# Single swaps in a nanobody against a Myb-like protein from Heterotrichida

A protein surface that mixes small hydrophobic side chains with charged and polar ones poses an awkward chemical problem. A binder must cover the nonpolar groups closely enough to exclude water, yet every polar group it buries along the way needs a new partner. The site considered here, a mostly helical face of a Myb-like DNA-binding domain containing protein from Heterotrichida, was of this kind, with valines, leucines and isoleucines lying among glutamates, glutamines, serines and basic residues.

The target sequence was: MAGYSSQDFPNSVVWVPCIPDYTTGELIPMYTINNFPSYTATPIKPLISRGGIKNKDWTHIEDAKLVELVECLGTKQWANIAKEINKINNNWSIRKGKHCRERWHNHLDPKINKGEWSYEEDLVLLSQHKIHGNKWSRISKVLVGRTENSVKNRLNSLIKNAKQSTSSSFITNDAIVDILIQQFSELVGSRNL

The binder was a nanobody (VHH), and its starting sequence was: QVQLVESGGALVQPGGSLRLSCAASGFTSSFGIDSWYRQAPGKEREWVAAIIPRLGSISYEDSVKGRFTISRDDARNTVYLQMNSLKPEDTAVYYCARIEYTRSGAYEYWGQGTQVTVSS

Residues are numbered sequentially along each chain, not by an antibody scheme, and the nanobody's three variable loops are called CDR1, CDR2 and CDR3. In each trial a script made one swap in the incumbent, meaning the best design up to that point. However plausible they seem, the structures and binding effects described here were all computed, not measured. The first incumbent was the starting nanobody, which could not be placed on the target with any confidence.

## Trial 1: Y101F

The swap Y101F, in CDR3, gave a predicted loss. It removed the hydroxyl of the binder's Tyr101 while keeping the aromatic ring. Neither design had a dependable position on the target, so the loss could not be traced to a particular contact.

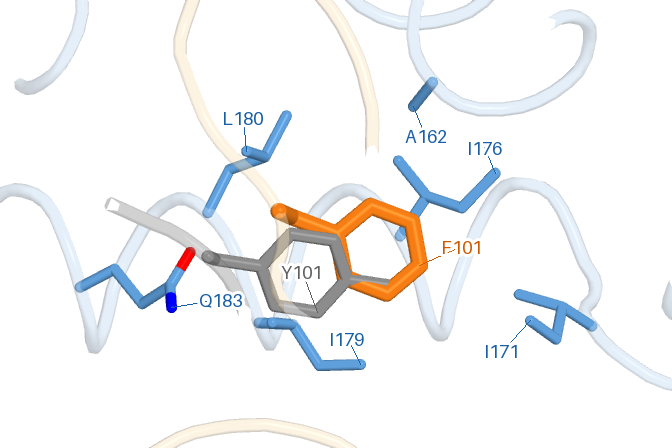
The Y101F swap, with the old binder laid onto the new pose, showing the old side chain in gray, the new one in orange and target residues including Ile176, Ile179, Leu180 and Gln183 in blue. These views use one predicted model apiece and draw its polar contacts as dashes; the text follows the consensus of the predictions, so the two can differ.

## Trial 2: F31L

In CDR1, F31L was predicted to weaken binding. Leucine kept the position hydrophobic but replaced a flat ring with a smaller, branched group. The placement of the nanobody stayed uncertain, leaving no contacts to explain the result.

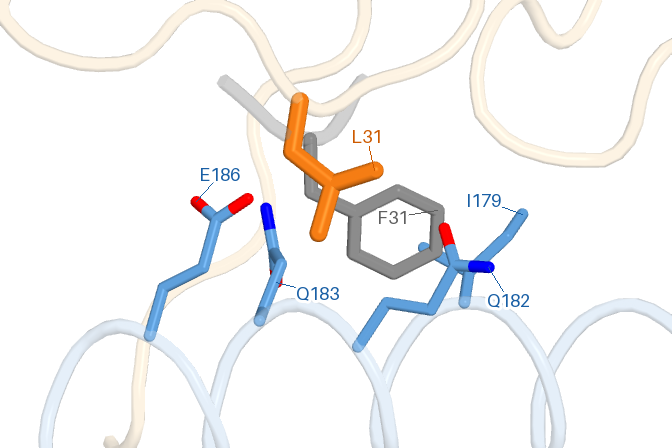
The F31L swap near target Ile179, Gln182, Gln183 and Glu186, with the old binder laid onto the new pose.

## Trial 3: R54S

With R54S, the modelled interaction got weaker. CDR2 gave up a long, positively charged side chain for a short, neutral one. Either reach or charge may have mattered, but without a settled complex the two could not be told apart.

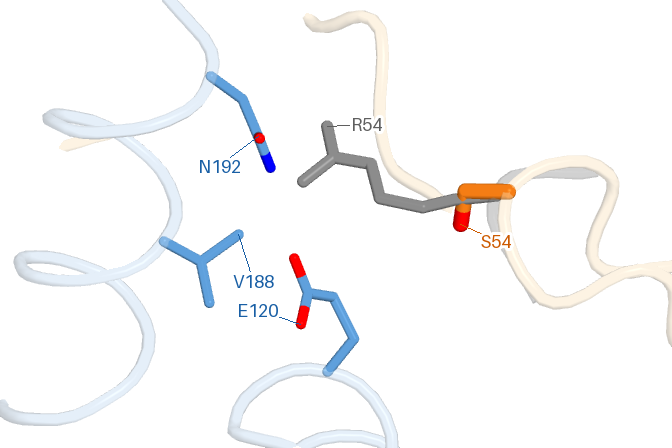
The R54S swap, shown with target Glu120, Val188 and Asn192.

## Trial 4: T102L

The T102L swap brought a predicted loss. It exchanged a small, hydroxyl-bearing residue in CDR3 for a larger hydrocarbon side chain. No reliable binding geometry emerged, and the cause remained open.

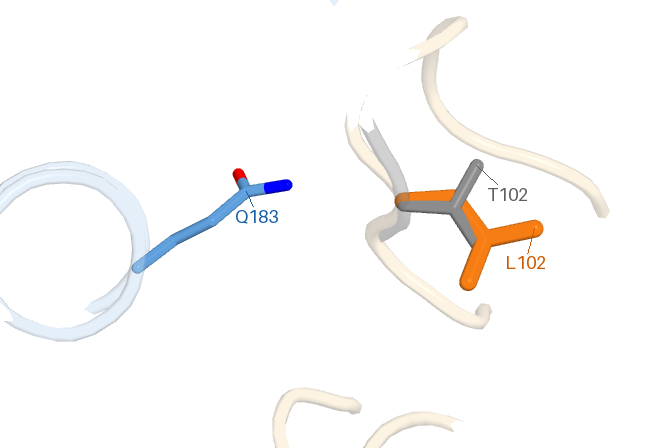
The T102L swap and target Gln183, with the old binder superimposed on the new pose.

## Trial 5: L55K

Placing a lysine in CDR2 through L55K was predicted to weaken binding. A flexible, charged side chain is costlier to remove from water than leucine, although the structures were too uncertain to show whether this position was buried.

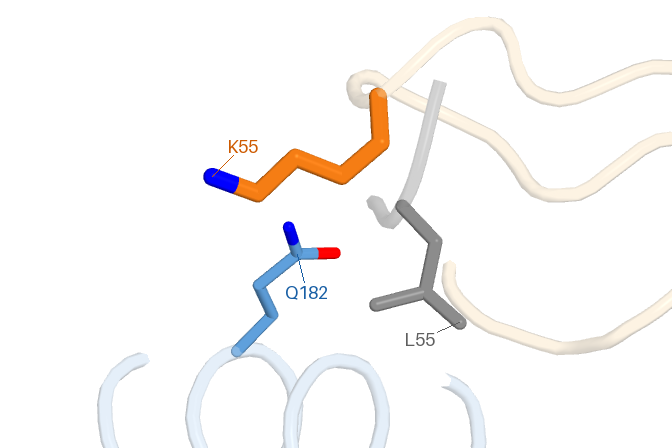
The L55K swap and target Gln182, with the old binder laid onto the new pose.

## Trial 6: S59N

The modelled interaction weakened with S59N, also in CDR2. Asparagine preserved the ability to form hydrogen bonds but offered a bulkier amide in place of the serine hydroxyl. There were no trustworthy contacts to compare.

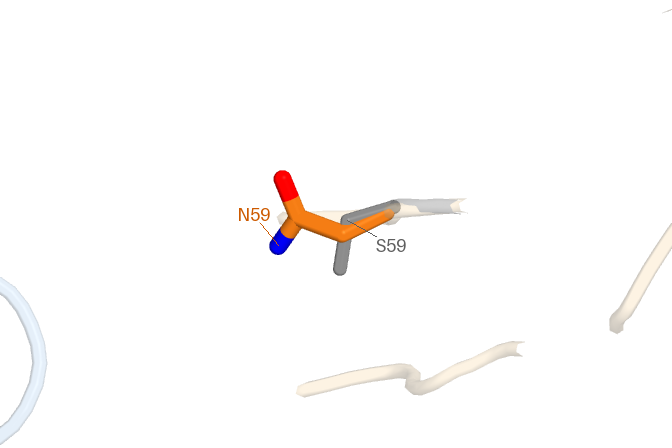
The S59N swap, with the old binder laid onto the new pose and no target residue near enough to be drawn.

## Trial 7: F31V

F31V produced a predicted loss. Both valine and leucine had now fared worse than the binder's Phe31, which suggested that the size or aromatic character of this CDR1 residue was useful. The inference was tentative, since none of these designs docked convincingly.

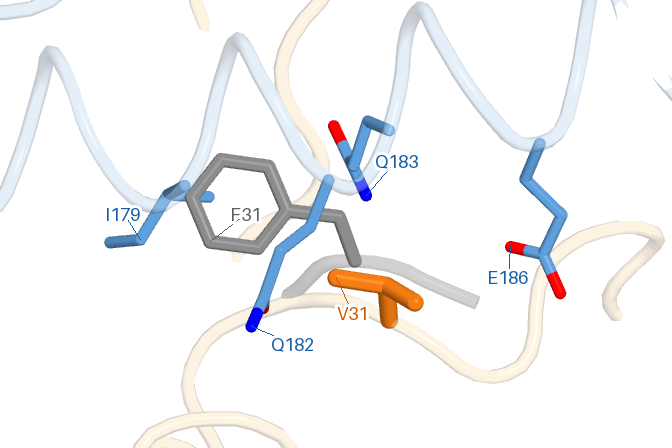
The F31V swap near target Ile179, Gln182, Gln183 and Glu186, with the old binder superimposed on the new pose.

## Trial 8: Y101R

The swap Y101R was predicted to weaken binding. Arginine supplied hydrogen-bond donors and a charge to CDR3 but lacked the tyrosine ring. Its position against the target was again unresolved, and the starting nanobody remained the incumbent.

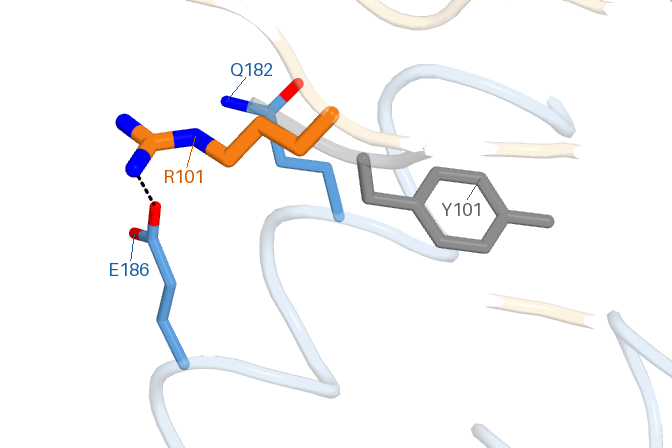
The Y101R swap near target Gln182 and Glu186, with the old binder laid onto the new pose.

## Trial 9: S57Q

S57Q, in CDR2, gave a large predicted gain. Whereas the design with Ser57 had no credible placement, the variant settled into a defined complex. The binder's Gln57 formed a hydrogen bond to the backbone of target Val144 and also lay against that residue, which sits in a loop.

Glutamine carries its amide at the end of two methylene groups, so it probably reached a backbone partner too distant for serine while adding some packing surface. The swap was carried forward, and this variant became the incumbent.

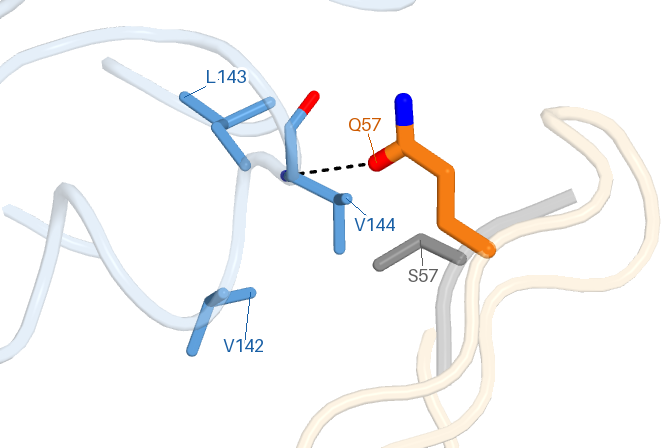
The S57Q swap, shown with target Val142, Leu143 and Val144.

## Trial 10: R103L

With R103L, the modelled interface deteriorated sharply. In the incumbent, Arg103 of CDR3 rested against target Gly189, but with leucine there the nanobody could no longer be placed reliably. Glycine leaves an exposed patch on a helix, and a long, flexible side chain may have covered it better than a short, branched one. A role for the positive charge could not be excluded.

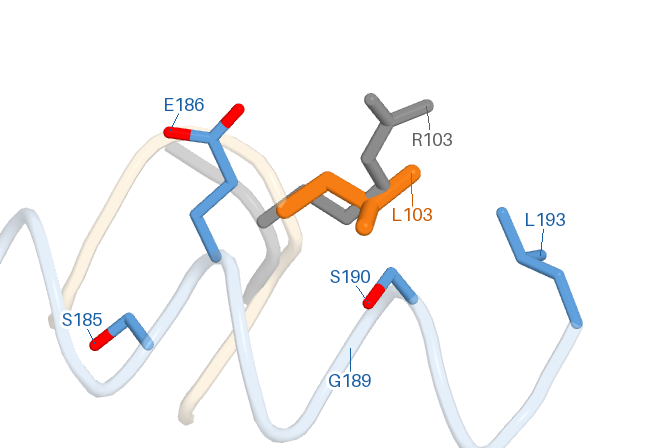
The R103L swap, shown with target Ser185, Glu186, Gly189, Ser190 and Leu193.

## Trial 11: I33E

The CDR1 swap I33E resulted in a predicted loss. The binder's Ile33 had made packing contacts with target Val124 and Gln128, whereas Glu33 formed a hydrogen bond to Gln128 and a salt bridge with target Arg138. Elsewhere, binder Arg54 gained a hydrogen bond to target Asn192, and binder Leu55 and Gln57 came against target Glu120 and Leu143, respectively.

Against these additions, binder Tyr37 lost its contact with target His132, and binder Tyr101 lost its hydrogen bond to target Ser127. The new interactions apparently did not repay those losses, the missing cover over Val124 and the likely cost of desolvating a carboxylate. Ile33 was retained.

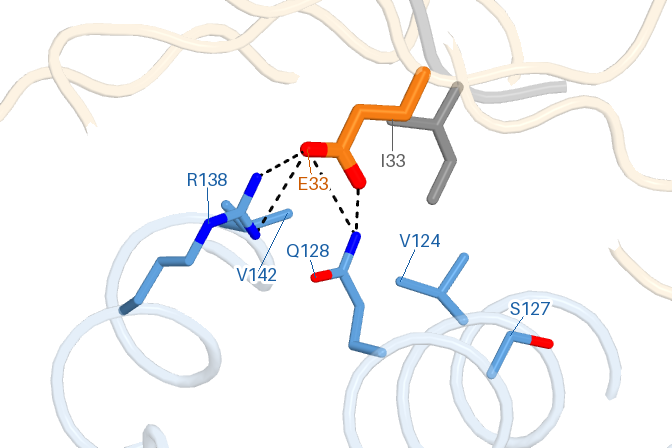
The I33E swap among target Val124, Ser127, Gln128, Arg138 and Val142.

## Trial 12: Y101F

Y101F, now made in the design carrying Gln57, was predicted to weaken binding greatly. The binder's Tyr101 had lain across target Leu123, Val124 and Ser127 and had hydrogen-bonded to Ser127. Phe101 kept the same packing partners but lost the hydrogen bond. Because the side chains differ only by a hydroxyl, the comparison pointed to that bond as an important feature, perhaps one that held the ring in register on the helix.

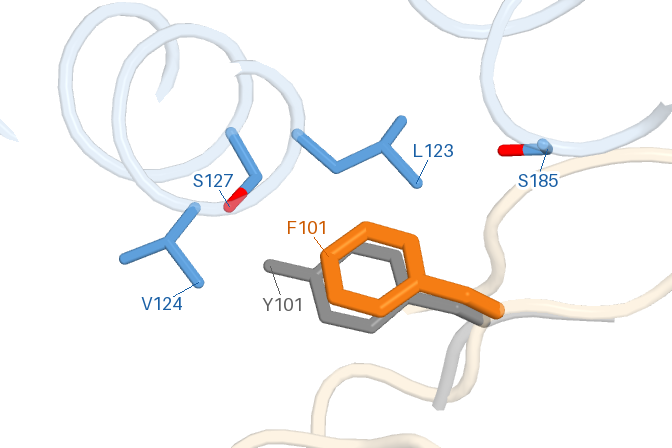
The Y101F swap, shown with target Leu123, Val124, Ser127 and Ser185.

## Trial 13: I52L

The modelled interaction became much weaker with I52L. Both isomers touched target Val124 from this CDR2 position, so the local contact did not explain the result. Farther away, binder Gln57 gained contact with target Leu143, while binder Phe31 lost contact with target Leu123. Moving the side chain's branch point may have altered how the loops were seated, and the incumbent kept its isoleucine.

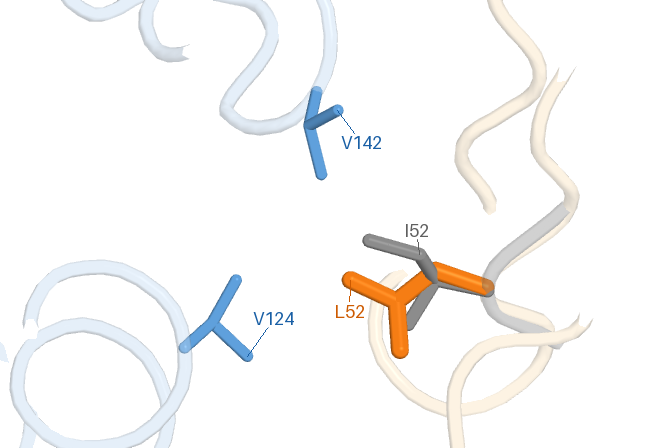
The I52L swap beside target Val124 and Val142, with the old binder laid onto the new pose.

## Trial 14: S59V

S59V caused a large predicted loss. The binder's Ser59 had formed a hydrogen bond to the backbone of target Lys141, and the valine variant had no well-defined position on the target. Valine's side chain cannot form such a bond and adds bulk close to the main chain. Together with the earlier result for the polar but larger asparagine, this suggested that the position called for both small size and a hydroxyl.

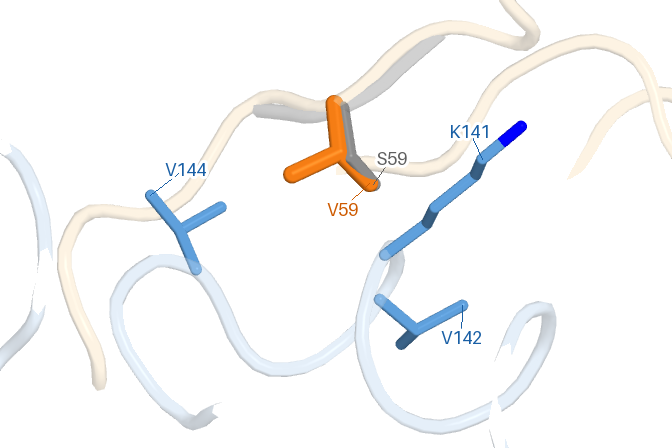
The S59V swap near target Lys141, Val142 and Val144, with the variant laid onto the earlier design's pose.

## Trial 15: E108L

With E108L, in CDR3, the modelled interface improved. The binder's Glu108 had lain against target Ile131, and Leu108 kept that partner. The likely benefit was a better chemical match, as a hydrocarbon replaced a charged group beside a hydrophobic side chain. Binder Arg103 also gained contact with target Leu193, although binder Ile33 lost its contact with target Gln128. The variant, carrying both S57Q and E108L, became the incumbent.

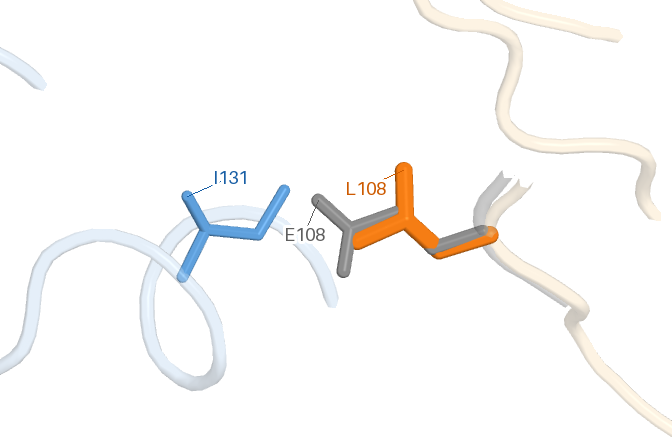
The E108L swap beside target Ile131.

## Trial 16: I33E

Repeated in the new incumbent, I33E gave a predicted loss. The binder exchanged the packing of Ile33 against target Val124 for a hydrogen bond from Glu33 to target Gln128, this time without the salt bridge. Binder Arg54 gained packing with target Glu120, but binder Arg103 parted from target Leu193, and the hydrogen bond from binder Tyr101 to target Ser127 disappeared again. In both backgrounds, then, glutamate seemed to cost a hydrophobic contact and to disturb the nearby tyrosine.

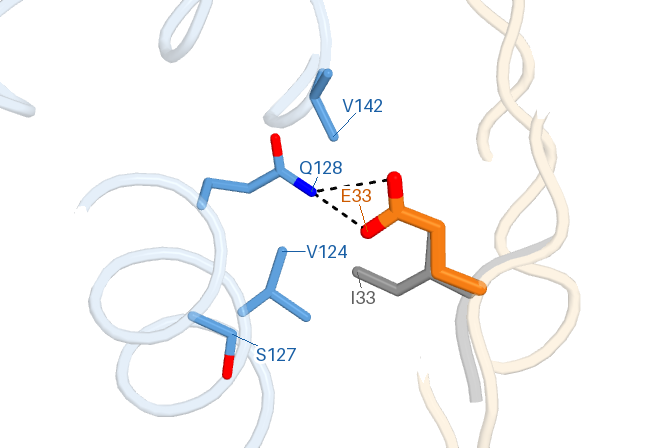
The I33E swap among target Val124, Ser127, Gln128 and Val142.

## Trial 17: S30D

The S30D swap left predicted binding essentially unchanged. Ser30, in CDR1, had no persistent contact with the target, and Asp30 only grazed target Asn192. The position probably lay at the wet rim of the interface, where an added charge could remain solvated. With no clear advantage, the swap was not kept.

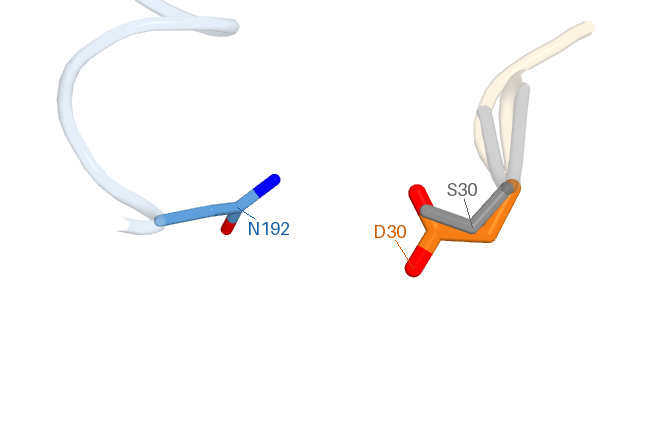
The S30D swap and target Asn192.

## Trial 18: L55I

L55I was predicted to weaken binding substantially. The binder's Leu55 had only brushed target Glu120, Glu121 and Val124, whereas Ile55 sat against Glu120. Binder Tyr101 gained a hydrogen bond to the backbone of target Leu123 but lost its packing with Val124, and binder Arg103 lost contact with target Leu193.

A change of shape in CDR2 thus appeared to shift contacts in CDR3. Since lysine had also fared worse here, albeit in the starting design, leucine's particular shape may have mattered more than its light contacts implied. The incumbent stood.

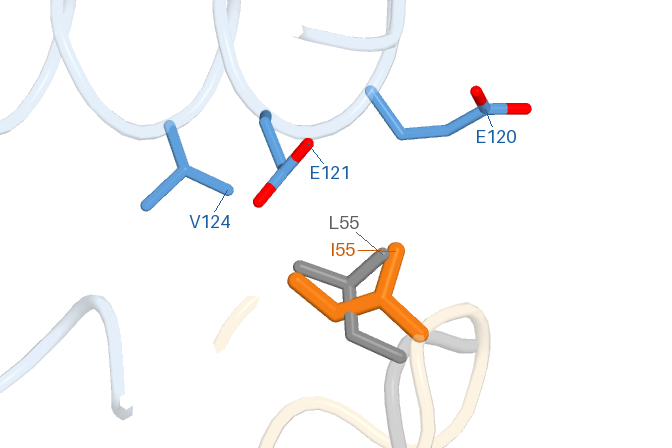
The L55I swap, shown with target Glu120, Glu121 and Val124.

## The design carrying S57Q and E108L

The best design overall differed from the start by S57Q and E108L. It represented a large predicted gain over the starting nanobody, although confidence in its modelled interface was only moderate.

Its sequence was: QVQLVESGGALVQPGGSLRLSCAASGFTSSFGIDSWYRQAPGKEREWVAAIIPRLGQISYEDSVKGRFTISRDDARNTVYLQMNSLKPEDTAVYYCARIEYTRSGAYLYWGQGTQVTVSS

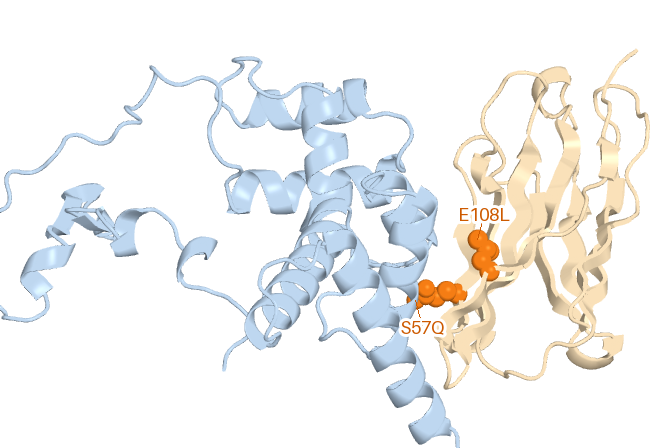
The whole final complex, with the target in pale blue, the binder in pale orange and the side chains changed by S57Q and E108L as orange spheres.

## What the target wants from a binder

The predictions favored hydrophobic cover along the target helix bearing Leu123, Val124 and Ile131. On the binder, Ile33, Ile52 and Tyr101 converged on target Val124, while Ile99 and Leu108 met target Ile131, where leucine was preferred to glutamate. Binder Phe31 lay against target Glu120 and Val188, and the long side chain of binder Arg103 reached target Gly189 and Leu193.

They also favored precisely placed, neutral hydrogen-bonding groups. Binder position 57 was better served by glutamine, which reached the backbone of target Val144, and position 101 by tyrosine, whose hydroxyl could engage target Ser127. Serine was preferred at position 59, although its earlier bond to the backbone of target Lys141 was not among the final design's main contacts.

Around this core, binder Glu44, Arg54 and Asp62 formed salt bridges with target Lys135, Glu120 and Lys141, respectively. In the nanobody framework, Tyr37 met target His132 and Trp47 lay against target Arg138, Lys141 and Val142, while in CDR3 the backbone of Ser104 hydrogen-bonded to target Gln182. Of these binder residues only Arg54 was varied, so the importance of the others rested on the modelled structure alone.

The predictions disfavored glutamate at binder position 33, even when it gained polar partners, as well as smaller aliphatic residues at 31, serine at 54, bulkier residues at 59, loss of the hydroxyl at 101, and leucine at 102 or 103. They also argued against treating leucine and isoleucine as interchangeable: this surface was modelled to prefer isoleucine at 52 and leucine at 55, which suggested that the shape of a hydrophobic side chain needs as much care as its chemistry.